Designing a nanobody against small archaeal modifier protein 2

The nanobody covers a surface made of the N-terminus, neighbouring strands, a loop and part of a helix on small archaeal modifier protein 2, from an unclassified Methanothrix. The structures and effects described here are computed predictions, plausible but untested by experiment.

Target sequence: MAVVEATLVKGKEETRKSVCLPDGATYYDLLDALQVNSETVMVLRDGQPVPEDDRIGPGSIRILQVVSSG

Starting nanobody: QVQLQESGGGLVQAGSSLRLACAATGSLSSFYAVGWYRQAPGKQRGMVAIIDKGGSTVYADSVKGRFTISRDNAKNTVYLQMNSLKPEDTATYYCHATDSPYIILNDPGPDYWGQGTQVTVSS

In silico complex, binder last:
Amino acid sequence: MAVVEATLVKGKEETRKSVCLPDGATYYDLLDALQVNSETVMVLRDGQPVPEDDRIGPGSIRILQVVSSG
Amino acid sequence: QVQLQESGGGLVQAGSSLRLACAATGSLSSFYAVGWYRQAPGKQRGMVAIIDKGGSTVYADSVKGRFTISRDNAKNTVYLQMNSLKPEDTATYYCHATDSPYIILNDPGPDYWGQGTQVTVSS
Repeated sequence: MAVVEATLVKGKEETRKSVCLPDGATYYDLLDALQVNSETVMVLRDGQPVPEDDRIGPGSIRILQVVSSG
Repeated sequence: QVQLQESGGGLVQAGSSLRLACAATGSLSSFYAVGWYRQAPGKQRGMVAIIDKGGSTVYADSVKGRFTISRDNAKNTVYLQMNSLKPEDTATYYCHATDSPYIILNDPGPDYWGQGTQVTVSS
């Protein structure tokens, strides 16, 4: 198991979460653990979008809420 | 119903060692993970160390090299060996056991917690 740190970004608010996950976990598993709807966010690794079914790799993780304001 | 009981806390001087124990009324080896968390007054509860079913461990950066989590399945007990204690280690220490493979470290869930044991480290 490993600790994964991610920043949830919602508008101007940033929330840091630390999650312990099994080895081989995907970004989808991370979103599931955080109870985040994967259809409402974009996952960035070092600023670059990643497919949520990719295995979590090294780098900083940001989870951006992408829902419309209206 | 599983109940957890921590022991081994106390008042010690900086540089001392303590060993905490977490015992259970049910089998601890059946949980996905057992961990130690601590909370000082006015602070949020934070992870100290976790050991999973397979013996894999993780530690908070602030305790790496000083604290060791271990499991003794024959005694149905999880230990936290705390060496080189500092005043910053002063907190209530809680044992937590979970069946979830996903653990949010600052909110690991309601099941199952012990009542806590106090560790106070004087300078």

Numbering runs sequentially along each chain, without an antibody scheme. The binder's CDR2 lies over target Met1 and Val3, while its CDR3 runs along a target strand and reaches the helix. Each mutant is made from, and compared with, the working design, meaning the best so far. Substitutions are always in the binder.

What does I103L do? Binder Ile103, in CDR3, forms a backbone-to-backbone hydrogen bond with target Cys20.

Result: The mutant is predicted to bind more weakly, with no reliable placement on the target. Leucine has the same backbone groups, so the hydrogen bond alone does not explain this. Isoleucine's branching near the backbone may favor the extended shape needed for strand pairing.

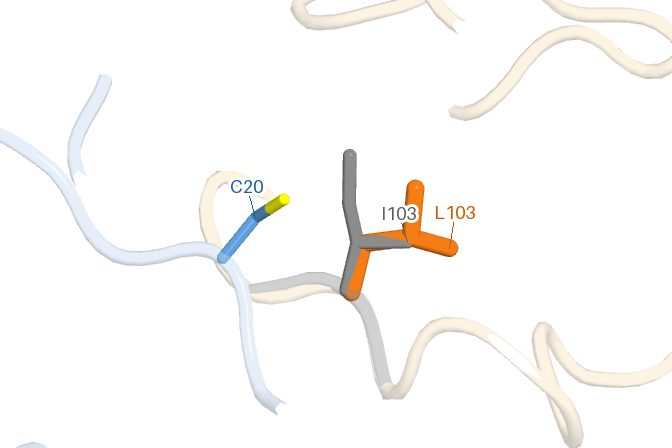
I103L near target Cys20, with the old side chain gray, the new one orange and target residues blue, as in all the close-ups. Dashes in these pictures mark polar contacts in a single prediction; the description keeps to bonds found in a majority of the models.

How does I51T+I103Y+I104G fare? Ile51 in CDR2 grazes target Met1, Ile103 pairs with target Cys20, and Ile104 rests against Leu34 in the target helix.

Result: The modelled interaction gets much weaker, and the binding position is uncertain. Glycine removes a hydrophobic side chain and may loosen the loop, but the substitutions cannot be judged separately.

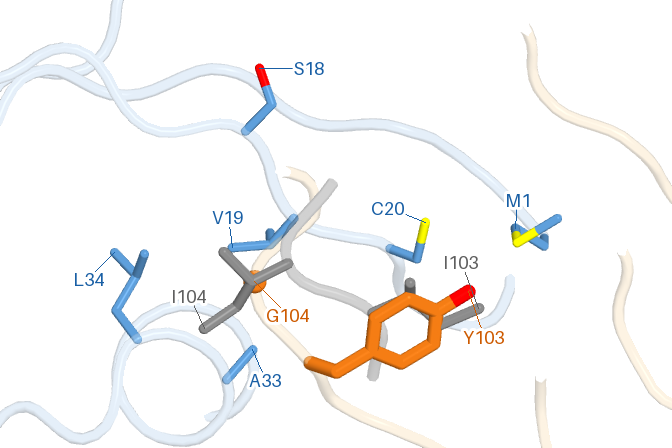
I103Y and I104G with target Met1, Ser18, Val19, Cys20, Ala33 and Leu34.

What about I51L+Y102R+L105S? Ile51 only brushes target Met1. Tyr102 lies against target Leu21, Pro22, Asp29 and Ala33, hydrogen bonding to Asp29. Leu105 touches target Val3 and Ser18 and pairs with the Ser18 backbone.

Result: Predicted binding is far weaker, with no dependable pose. Trading both a ring and a leucine for polar side chains may cost too much packing.

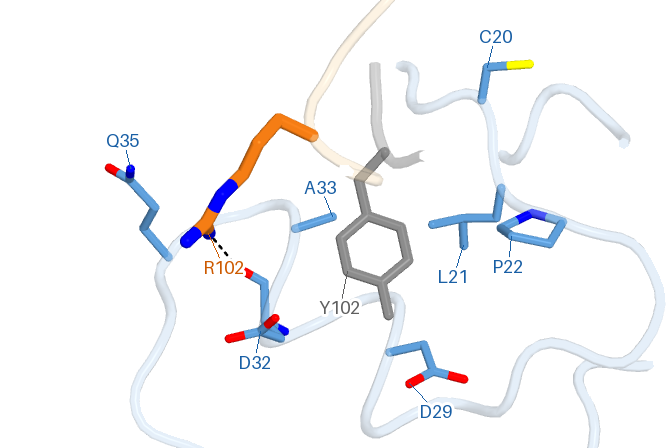
Y102R near target Leu21, Pro22, Asp29, Asp32 and Ala33.

Consider V58L+I103D+L105I. Val58 in CDR2 covers target Met1 and Val3, while Ile103 and Leu105 hydrogen bond to the target strand. What follows?

Result: This mutant is predicted to bind much more weakly and has no clear docking position. Both strand-pairing residues change along with Val58, so the cause is unresolved.

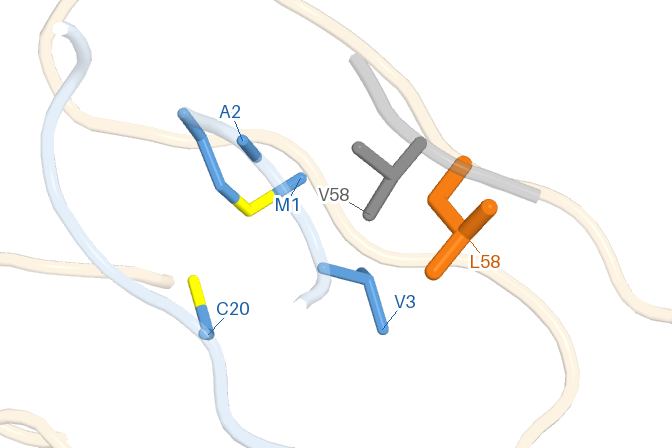
V58L with target Met1, Ala2, Val3 and Cys20.

What happens with P101I+I103V+I104F? In CDR3, Pro101 sits against target Pro22, Ile103 pairs with Cys20, and Ile104 meets Leu34.

Result: The modelled interaction weakens sharply, leaving no trustworthy pose. Valine keeps the branching at 103, but its effect is mixed with losing proline's rigidity and adding a bulky ring.

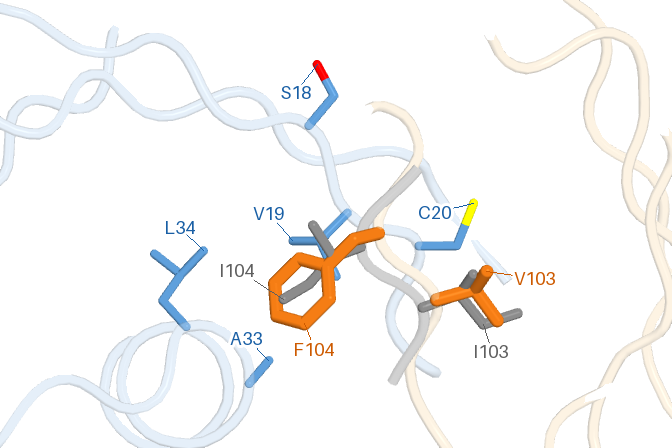
I104F and I103V with target Ser18, Val19, Cys20, Ala33 and Leu34.

How does T57A+I103L+L105D compare? Thr57 in CDR2 lightly touches target Met1, and Ile103 and Leu105 pair with target Cys20 and Ser18.

Result: Binding is predicted to be much weaker, and the complex is poorly defined. I103L is unfavorable alone, and a charge beside hydrophobic target Val3 may add to the loss.

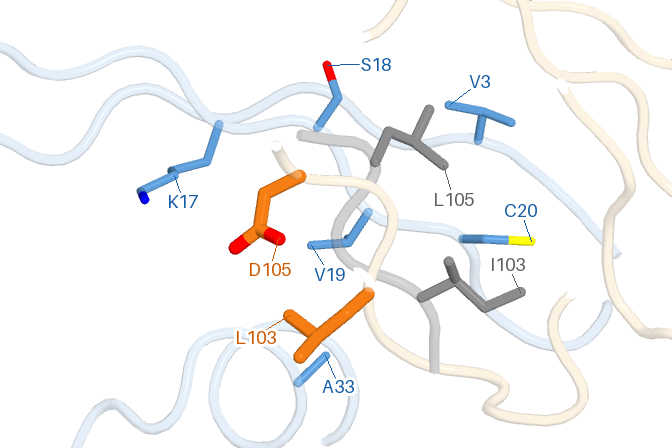
I103L and L105D with target Val3, Lys17, Ser18, Val19 and Cys20.

What does N106D do? Binder Asn106, in CDR3, has no lasting contact with the target.

Result: The mutant is predicted to bind much more tightly and becomes the working design. Asp106 forms a salt bridge with target Lys17, while binder Ile50 gains contact with target Cys20 and Val58 with Ala2. Aspartate is about the size of asparagine, so the gain probably comes from its negative charge anchoring this end of the paired strand.

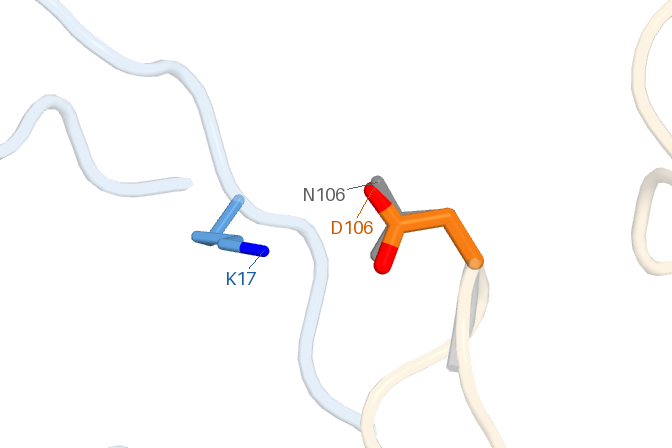
N106D beside target Lys17.

What is the effect of L105F? Leu105 lies against target Val3 and Ser18 and bonds to the Ser18 backbone.

Result: The modelled interaction gets weaker. Phe105 keeps those contacts and reaches target Cys20, and Ile104 picks up target Val19, but the Ile50 contact with Cys20 and the Val58 contact with Ala2 disappear. The larger ring may nudge CDR2 away.

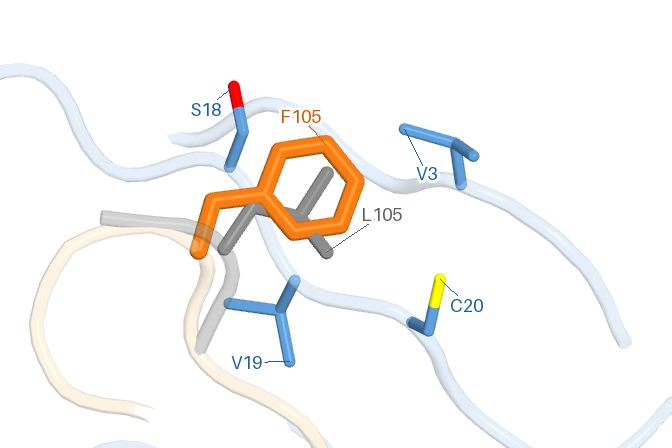
L105F with target Val3, Ser18, Val19 and Cys20.

How does I103H fare, given that Ile103 meets target Cys20 through its backbone?

Result: Predicted binding drops steeply, and no pose is convincing. A polar ring may support the local strand shape less well than isoleucine does.

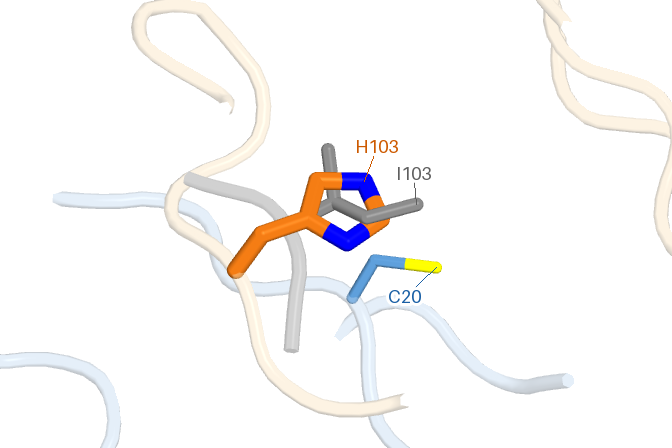
I103H near target Cys20.

What about I50E+I51P+I104S? Ile50 in CDR2 rests on target Met1 and Cys20, Ile51 skims Met1, and Ile104 touches Leu34.

Result: The mutant is predicted to bind far more weakly and cannot be placed with confidence. Polar groups against hydrophobic partners could be responsible, as could proline distorting CDR2.

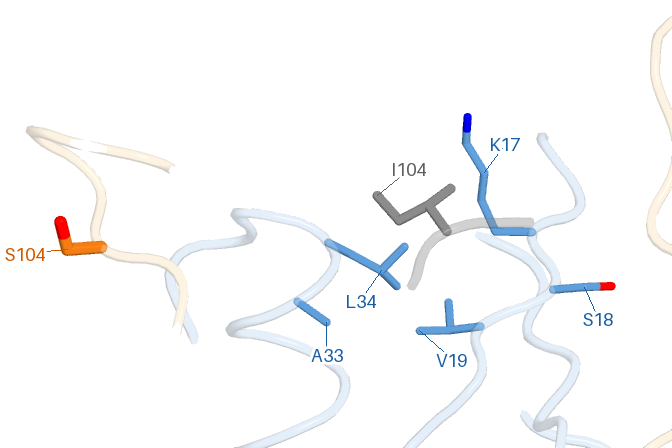
I104S, laid onto the earlier design's pose, with target Lys17, Ser18, Val19, Ala33 and Leu34.

What does L105K do where leucine packs against target Val3 and Ser18?

Result: The modelled interaction becomes much weaker, with no settled pose. Lysine probably brings a charge to a spot that suits a compact hydrocarbon.

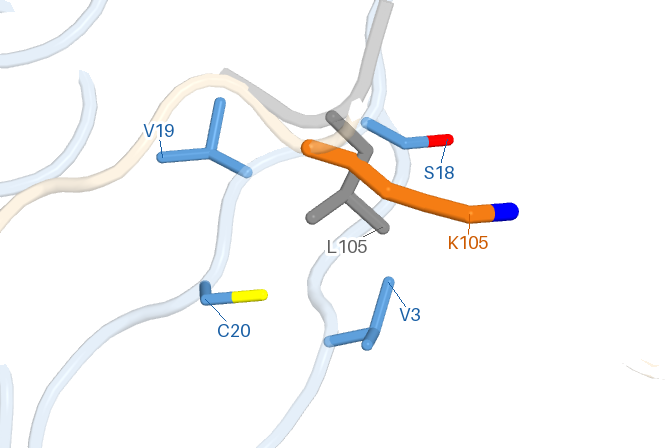
L105K with target Val3, Ser18, Val19 and Cys20.

I104V removes a carbon from the side chain touching target Leu34. What is the outcome?

Result: Tighter binding is predicted, and this mutant becomes the working design. Val104 keeps Leu34 and also touches target Val19, while binder Tyr102 gains target Asp32. The smaller branched side chain may let the loop settle more comfortably between strand and helix.

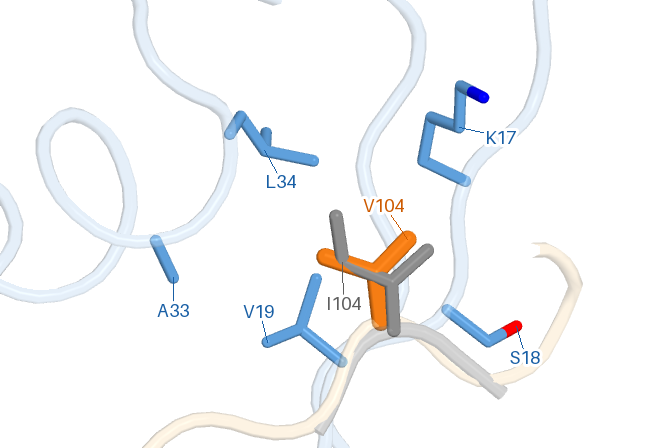
I104V with target Lys17, Ser18, Val19, Ala33 and Leu34.

What happens with D52S? Asp52 in CDR2 leans on target Met1.

Result: Predicted binding is essentially unchanged, and the working design stays. Ser52 still touches Met1, although Val104 loses target Leu34. The charge at 52 appears to matter little.

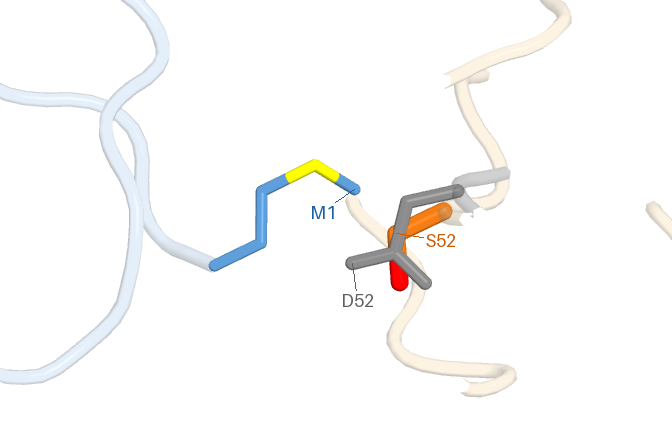
D52S beside target Met1.

How does I103D behave alone, replacing the isoleucine paired with target Cys20?

Result: The mutant is predicted to bind much more weakly. Asp103 keeps the backbone hydrogen bond, but Asp106 trades its salt bridge with target Lys17 for a hydrogen bond to the Ser18 backbone. The side chain at 103 may therefore influence how the rest of the loop sits.

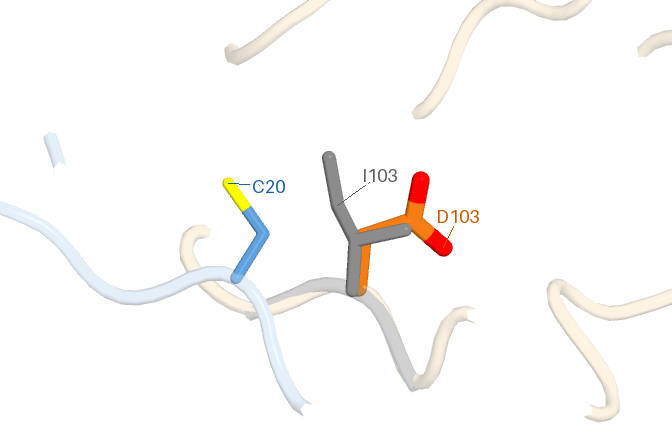
I103D near target Cys20.

What does P101T+Y102K+V104E bring? Pro101 touches target Pro22, and Val104 meets Val19 and Leu34. Tyr102 spans target Leu21, Pro22, Asp29, Asp32 and Ala33 and hydrogen bonds to Asp29.

Result: The modelled interaction gets weaker. This is despite salt bridges from Lys102 to target Asp29 and Asp32, and from Glu104 to Lys17. Thr101 keeps Pro22, Glu104 keeps Leu34, and Leu105 takes over Val19. The new charge pairs may not repay the cost of shedding water, though no substitution is isolated.

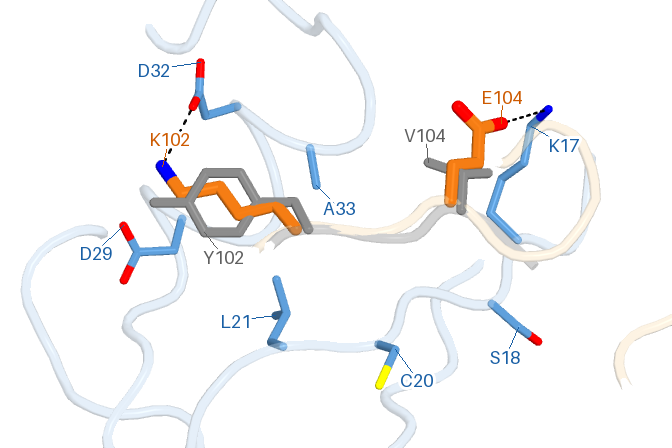
Y102K and V104E with target Lys17, Leu21, Asp29, Asp32 and Ala33.

How does S100N+P101R+Y102G compare? Ser100 has no stable target contact, Pro101 rests on target Pro22, and Tyr102 covers the patch from Leu21 to the helix, bonding to Asp29.

Result: The mutant is predicted to bind more tightly and becomes the working design. Asn100 also lacks a stable contact, Arg101 keeps Pro22, and Gly102 merely grazes target Val19, Cys20, Leu21 and Ala33. These reduced contacts do not explain the gain. Glycine might relieve strain, or arginine might suit the nearby acidic surface, but neither is tested alone.

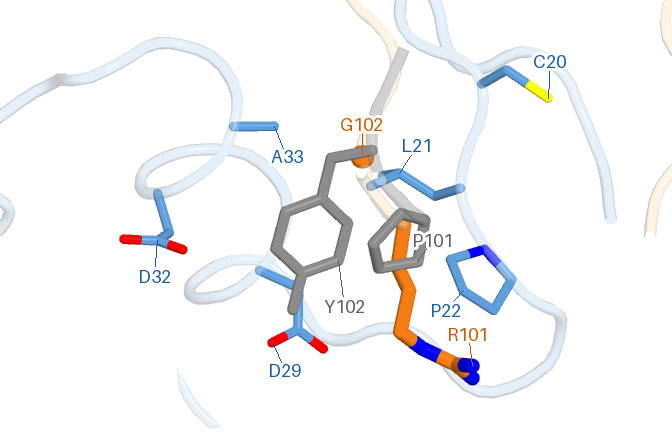
Y102G and P101R with target Cys20, Leu21, Pro22, Asp29, Asp32 and Ala33.

What does L105P do to the residue that touches target Val3 and pairs with Ser18?

Result: Predicted binding is far weaker, and the pose is uncertain. Proline lacks a backbone NH and restricts the chain's shape, which probably disrupts strand pairing as well as leucine's packing.

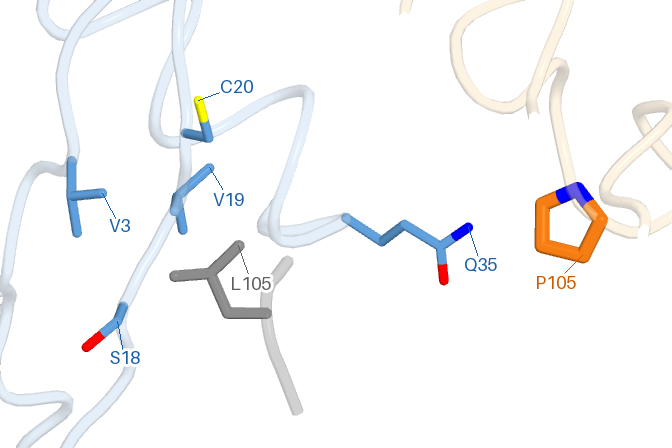
L105P, laid onto the earlier design's pose, with target Val3, Ser18, Val19 and Cys20.

What about I103A, which shortens the side chain of the residue paired with target Cys20?

Result: The modelled interaction gets much weaker, with no credible placement. As with leucine, histidine and aspartate, losing isoleucine's branched shape may leave the loop less well organized.

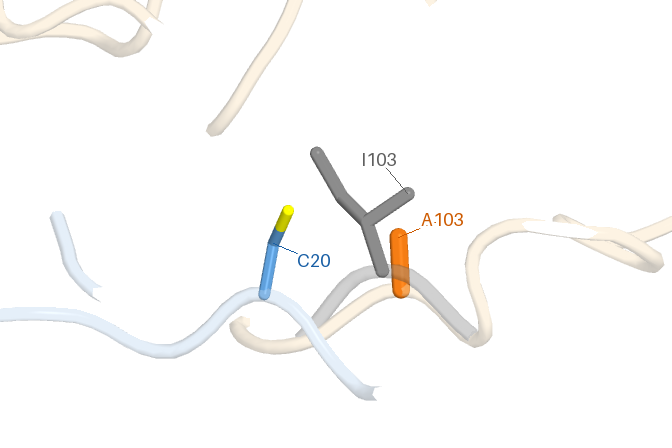
I103A near target Cys20.

The best design overall carries S100N+P101R+Y102G+I104V+N106D. It has a confidently modelled interface and is predicted to bind much more tightly than the starting nanobody.

Final nanobody: QVQLQESGGGLVQAGSSLRLACAATGSLSSFYAVGWYRQAPGKQRGMVAIIDKGGSTVYADSVKGRFTISRDNAKNTVYLQMNSLKPEDTATYYCHATDNRGIVLDDPGPDYWGQGTQVTVSS

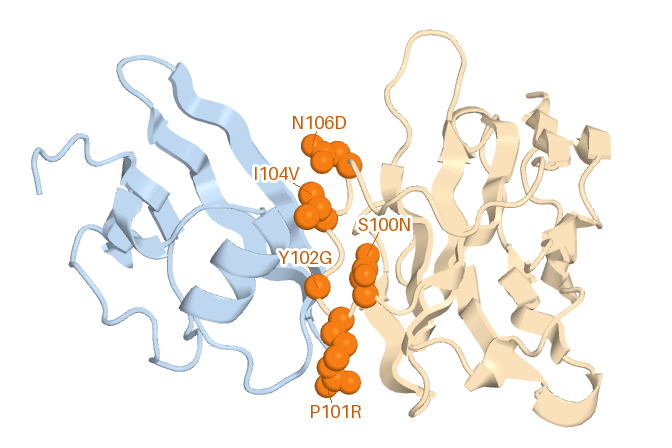
The final complex, with the target pale blue, the binder pale orange and side chains that differ from the start as orange spheres.

For this target, the predictions favor a CDR3 that pairs backbones with target Cys20 and Ser18 through binder Ile103 and Leu105. Every single substitution tried at those positions weakens predicted binding, even hydrophobic ones. Between them, a small branched Val104 suits target Leu34, and just beyond, a negative Asp106 suits target Lys17. Binder 101 touches target Pro22, and the tyrosine at 102 is dispensable in the Asn100, Arg101, Gly102 combination.

In CDR2, the favored design keeps hydrophobic Ile50 and Val58 against the target's N-terminus and Ser56 bonded to the Met1 backbone, while 52 accepts aspartate or serine. The predictions argue against replacing Ile103, placing charge, proline or a bulky ring at 105, and assuming that extra contacts or salt bridges always help.